Reshaping a nanobody against MutT

The starting design is a 119-residue nanobody, modelled with its CDR3 loop lying across a Bacillales MutT protein, CDR1 beside an acidic patch and CDR2 near the target's N-terminus. Every structure and binding outcome here comes from computational prediction, not measurement.

Target: MKKWFGSAAICVNDNYEVLMVRAKESDTWEVPSGSIEEGETPEECCVREVREETGYTVEVKELLFVKTSVIEEVNVKAHYFLVEIVGESTGIEDPDEIIDEVDWKSLSEIVKHKLTYAEDEKILANIVKSQMLHG

Starting nanobody: QVKLQESGGGLVQPGESLTLSCAVSVRIRYSNNVGWYRQAPGKQREMVASIFLGDDKKYLDSVKGRFTVSRDNTKNTVKLQMNSLKPEDTAIYYCNALFIRPTSGREYWGQGTQVTVSS

Numbering runs sequentially along each chain, without an antibody scheme. Mutated residues always belong to the nanobody, and the residues they contact belong to the target.

Arg101 in CDR3 forms salt bridges with the target's Glu30 and Glu53 and hydrogen bonds with Val31 and Ser33. Does Arg101 to Leu affect binding?

Result: It seems to, as predicted binding weakens sharply and no reliable pose emerges. Leucine offers neither charge nor side-chain hydrogen bonds, which probably leaves this polar site unsatisfied.

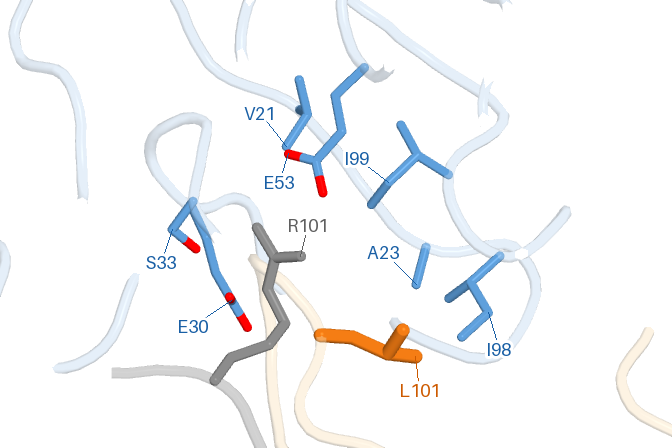
Arg101 to Leu, overlaid on the earlier pose near Glu30, Ser33 and Glu53, with the old side chain gray, the new one orange and target residues blue. Here and below, any dashes link polar atoms that lie close in one sampled model; some don't hold up in repeat predictions, and the text doesn't count them.

Arg29 in CDR1 pairs with the target's Glu37, Glu49 and Glu52, close to the like-charged Arg48. Which way, if any, does Arg29 to Thr move binding?

Result: Far downward in the prediction, with the binder's placement uncertain. Threonine is likely too short to reach these acids or find substitute partners.

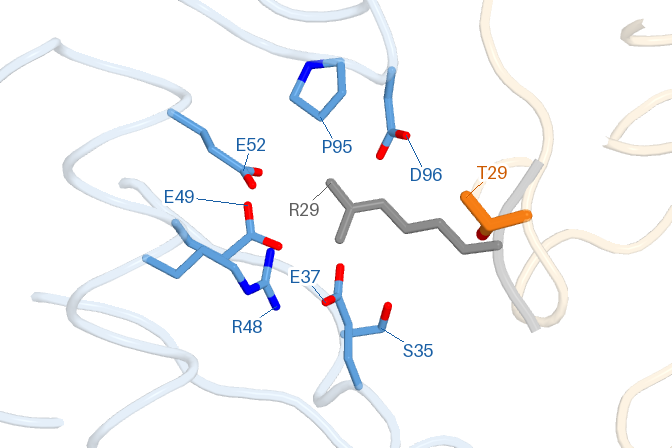
Arg29 to Thr, with target Glu37, Arg48, Glu49 and Glu52.

Is combining Leu53 to Gly, Pro102 to Val and Arg106 to Phe an improvement or a regression? Leu53 grazes the target's Lys3 through Phe5, Pro102 rests on Trp4, Ser33 and Ala78, and Arg106 lies against Glu25.

Result: A large predicted regression, without a dependable pose. Losing proline's rigidity may disturb CDR3, but the three effects cannot be separated.

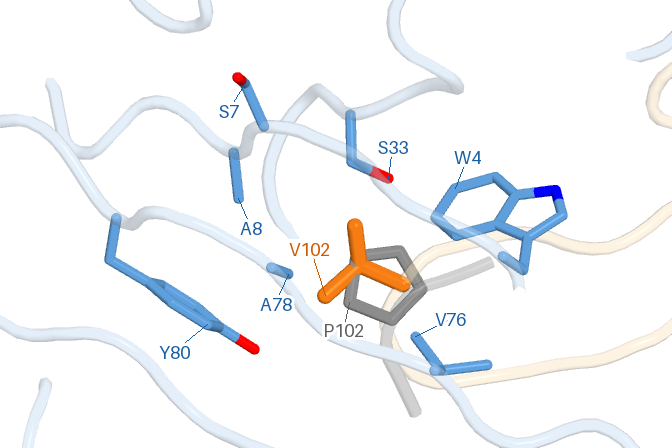
Pro102 to Val, with target Trp4, Ser33 and Ala78.

Do Arg29 to Asn, Leu53 to Tyr and Arg101 to Val together affect binding? They replace both glutamate-pairing arginines and the leucine skimming the target's first strand.

Result: Apparently so: modelled binding is far weaker and the pose unresolved. That fits the earlier single substitutions of these arginines, and tells us little about tyrosine.

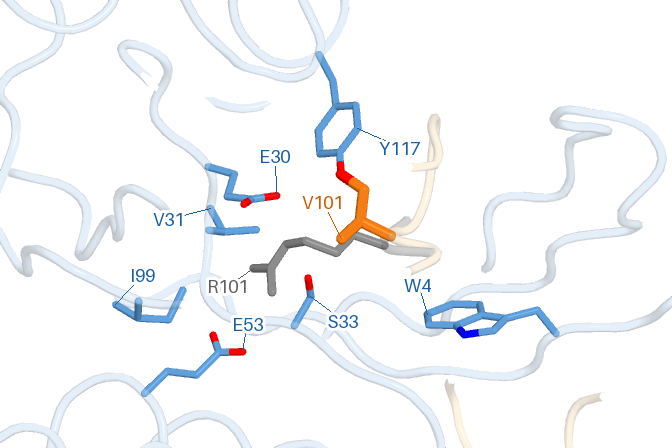
Arg101 to Val, with target Glu30, Ser33 and Glu53.

Thr103 hydrogen-bonds to the target's Lys67 and Asp120 and touches Tyr117, while Tyr108 hydrogen-bonds to Glu25. Where do Thr103 to Ser and Tyr108 to Arg take binding?

Result: Downward, the prediction says, with no trustworthy placement. Serine keeps a hydroxyl and arginine could suit a glutamate, so the cause is unclear.

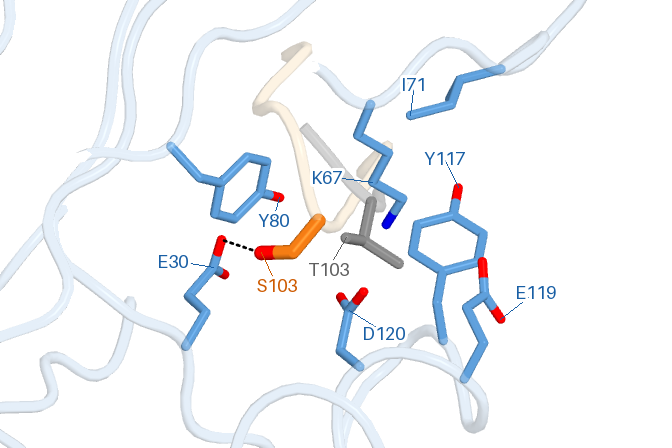
Thr103 to Ser, with target Lys67, Tyr117 and Asp120.

Does pairing Arg101 to His with Arg106 to Thr improve on the current lead, still the starting design? The first arginine bridges the target's Glu30 and Glu53, and the second touches Glu25.

Result: It is a steep computed regression, with no settled pose. Histidine is shorter and usually neutral, so it may miss both glutamates, though the other mutation could contribute.

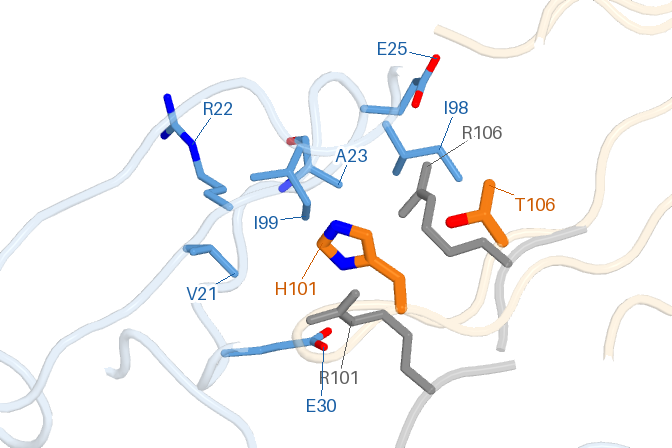
Arg101 to His and Arg106 to Thr, overlaid on the earlier pose near target Glu25 and Glu30.

Gly105 in CDR3 only brushes the target's Ile71. Does Gly105 to Pro matter?

Result: It seems to, since predicted binding falls heavily and the pose becomes uncertain. With so little contact to lose, the likely problem is loop shape: proline forbids many backbone angles open to glycine.

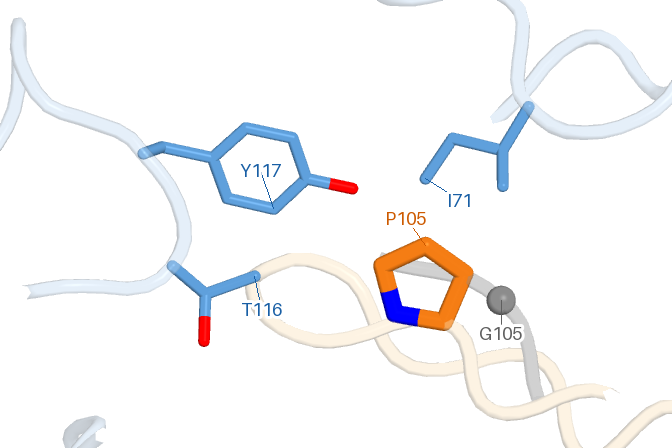
Gly105 to Pro, with target Ile71, Thr116 and Tyr117.

Lys58 in CDR2 has no lasting contact with the target. In what direction does Lys58 to Thr move binding?

Result: Upward in the model, making this candidate the current lead. Thr58 hydrogen-bonds to the target's Lys2, plausibly helped by the removal of a nearby positive charge. The binder's Phe52 also gains packing on Lys3 and Val74, and its Arg106 bonds to Ser26.

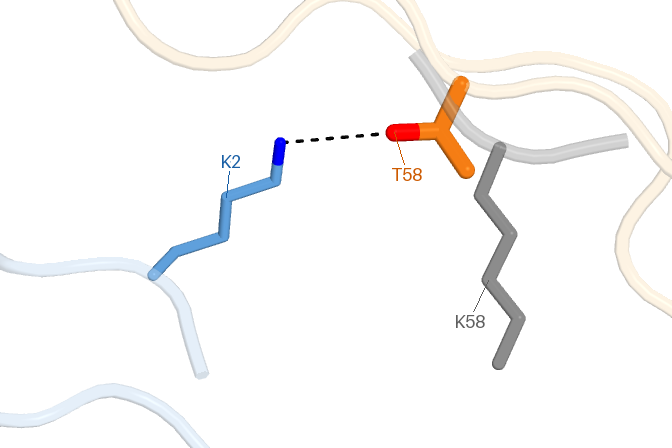
Lys58 to Thr, with target Lys2.

Are Ser31 to Gly, Ser104 to Ile and Glu107 to His a step forward or back? In the current lead, Ser31 has no steady partner, Ser104 bonds to the target's Glu30 and touches Tyr117, and Glu107 sits near the like-charged Glu72.

Result: A predicted step forward, and all three are kept. Gly31 makes a backbone hydrogen bond to Trp4, Ile104 lightly touches Ile71 and Tyr117, and His107 packs against and hydrogen-bonds to Glu72. Replacing repulsion with a bond is an appealing explanation, although no mutation is tested alone.

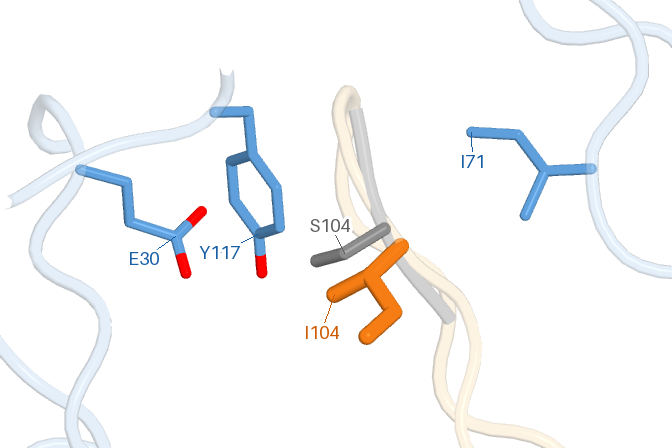
Ser104 to Ile, with target Glu30, Ile71 and Tyr117.

Tyr30 now lies against the target's Glu37 and Glu38, and Phe52 covers Lys2, Lys3, Trp4 and Val74. Do Tyr30 to Asn and Phe52 to Leu affect binding?

Result: They seem to: computed binding improves, and both join the current lead. Asn30 has no steady contact, Leu52 packs only on Lys2, and the binder's Ser50 gains a hydrogen bond to that lysine. Salt bridges to Asp96 and Lys2 disappear, so the contacts do not readily explain the gain.

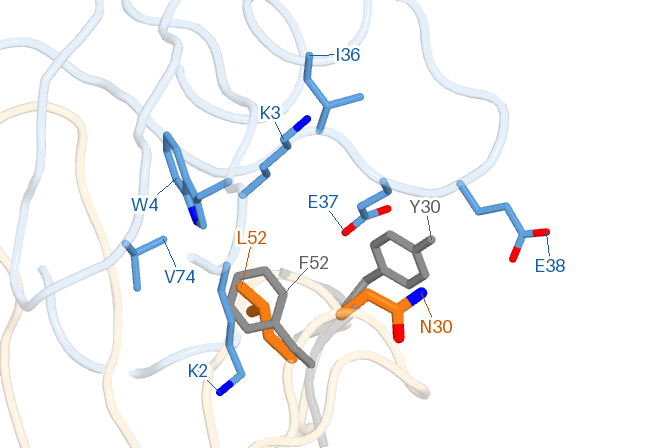
Phe52 to Leu and Tyr30 to Asn, with target Lys2, Trp4, Glu37 and Glu38.

Ile100 packs on the target's Trp4 and Val74, while Arg106 now just skims Ala23, Ser26 and Tyr117. Which way do Ile100 to Arg and Arg106 to Leu shift binding?

Result: Sharply downward in the prediction, leaving no credible pose. A charge probably suits that hydrophobic patch poorly, but losing Arg106 may matter too.

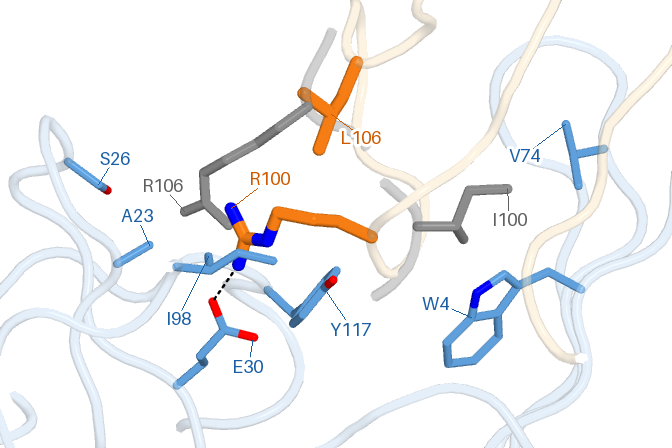
Ile100 to Arg and Arg106 to Leu, with target Trp4, Ser26, Val74 and Tyr117.

Leu52 rests on the target's Lys2, and Leu53 grazes Lys3. Are Leu52 to Ile and Leu53 to Val an improvement or a regression?

Result: A modelled regression. Ile52 still packs on Lys2 and Val53 now packs on Lys3, but the binder's Ser50 and Thr58 lose their bonds to Lys2, and its Thr103 trades Glu30 for Lys67 and Asp120. Branching close to the backbone may reposition CDR2.

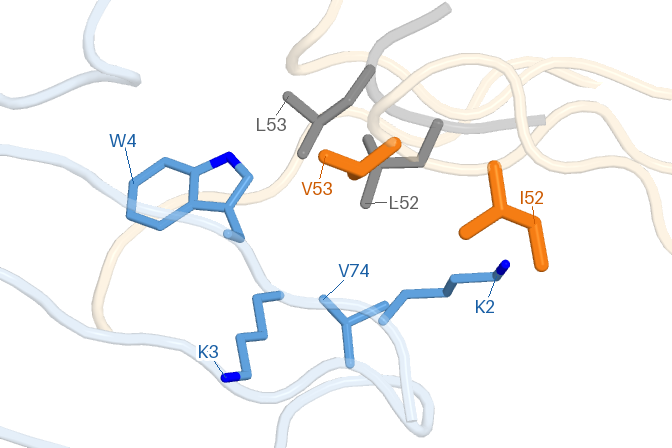
Leu52 to Ile and Leu53 to Val, with target Lys2 and Lys3.

Do Val26 to Lys and Arg101 to His affect binding? Val26 packs on the target's Asp96 and Glu97, and Arg101 still holds Glu30 and Glu53.

Result: They appear to, with far weaker predicted binding and no convincing placement. Lysine might suit its acidic neighbors, but every candidate lacking Arg101 has fared badly, making that loss the likelier cause.

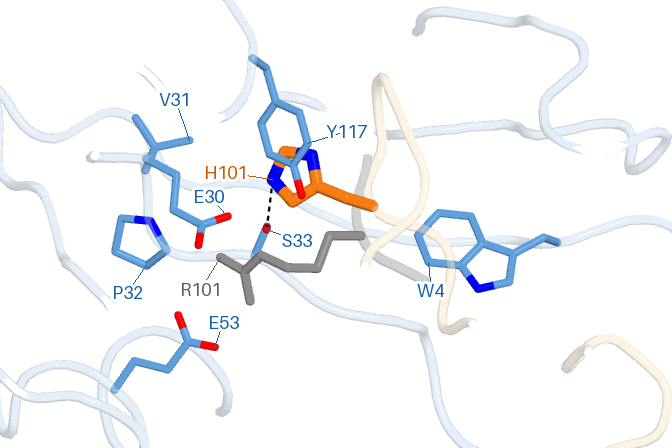
Arg101 to His, with target Glu30, Ser33 and Glu53.

Asn32 has no steady partner, and Asp56 packs on the target's Lys2. Where do Asn32 to His and Asp56 to Gln move binding?

Result: Upward by the prediction, so both enter the current lead. His32 hydrogen-bonds to Asp96, while Gln56 packs on Lys2 and Lys3 and bonds to the Lys3 backbone. The binder's Leu52 gains contact with Trp4, though its Thr58 releases Lys2. The longer side chains may simply reach further.

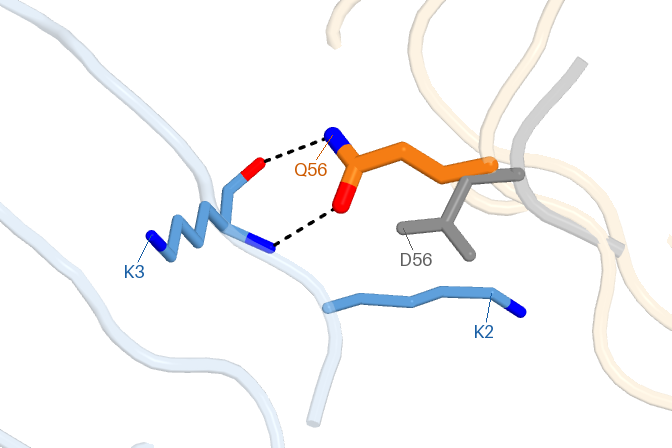
Asp56 to Gln, with target Lys2 and Lys3.

Do Arg29 to His, Asn33 to Asp and Thr103 to Gly add up to an improvement or a regression? Arg29 pairs with the target's Glu37 and Glu52, Asn33 bonds to Lys2, and Thr103 bonds to Glu30 and touches Tyr117.

Result: Neither; predicted binding is about level, and the current lead stays. His29 bonds to Ser35 and Asp96, Asp33 forms a salt bridge with Lys2, and Gly103 makes only glancing contacts. New interactions may offset those lost, so Arg29 is evidently replaceable in some settings.

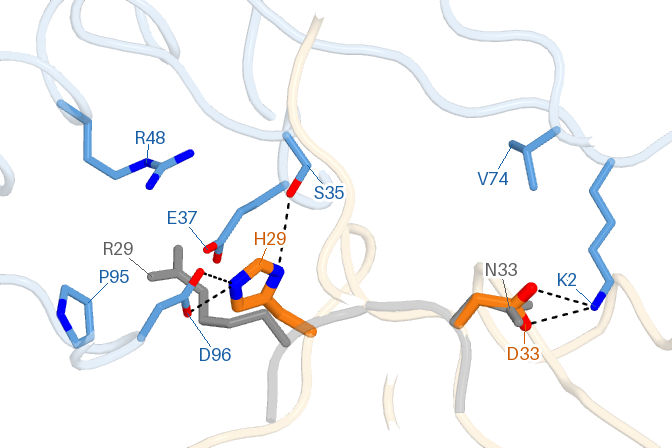
Arg29 to His and Asn33 to Asp, with target Lys2, Ser35, Glu37 and Asp96.

Gly31 bonds through its backbone to the target's Trp4, and Leu52 packs on Lys2 and Trp4. Do Gly31 to Leu and Leu52 to Tyr affect binding?

Result: They seem to: computed binding weakens. Tyr52 packs on and bonds to Lys2, but Leu31 finds no steady partner, and the binder's Arg29 loses its salt bridges to Glu37 and Glu52. Added bulk may displace CDR1, though either mutation could be responsible.

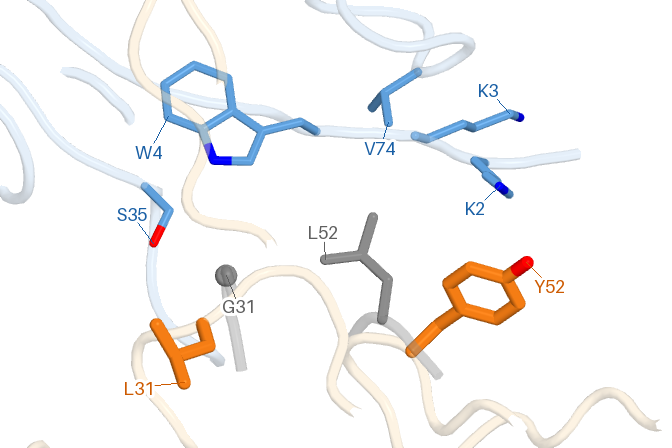
Leu52 to Tyr and Gly31 to Leu, with target Lys2 and Trp4.

The best design overall carries Tyr30 to Asn, Ser31 to Gly, Asn32 to His, Phe52 to Leu, Asp56 to Gln, Lys58 to Thr, Ser104 to Ile and Glu107 to His. Its predicted binding is far better than the start's, with a confidently modelled interface.

Final nanobody: QVKLQESGGGLVQPGESLTLSCAVSVRIRNGHNVGWYRQAPGKQREMVASILLGDQKTYLDSVKGRFTVSRDNTKNTVKLQMNSLKPEDTAIYYCNALFIRPTIGRHYWGQGTQVTVSS

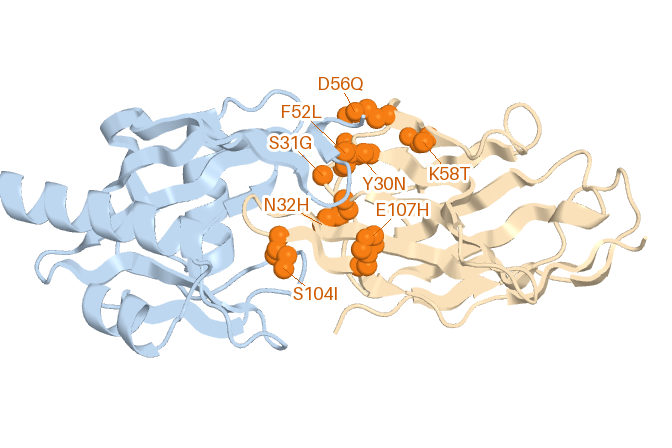
The final complex, with the target pale blue, the binder pale orange and the mutated side chains as orange spheres.

Above all, the predictions favor arginine at binder position 101, reaching the target's Glu30 and Glu53. Beside it, the binder's Ile100 and Pro102 supply nonpolar packing against the target's Trp4, and Gly105 probably permits the loop's shape. At position 29, arginine suits the target's Glu37 and Glu52, with histidine tolerated in one combination.

Around this core, the favored designs have a small residue at binder position 31, histidines at 32 and 107 facing the target's Asp96 and Glu72, and leucine at 52 with neutral polar side chains at 56 and 58 near its N-terminal lysines. Most of these arrived in groups, so their individual value is uncertain. The predictions argue against replacing Arg101, putting threonine at 29 or proline at 105, and, more tentatively, adding charge at 100 or bulk at 31 and 52.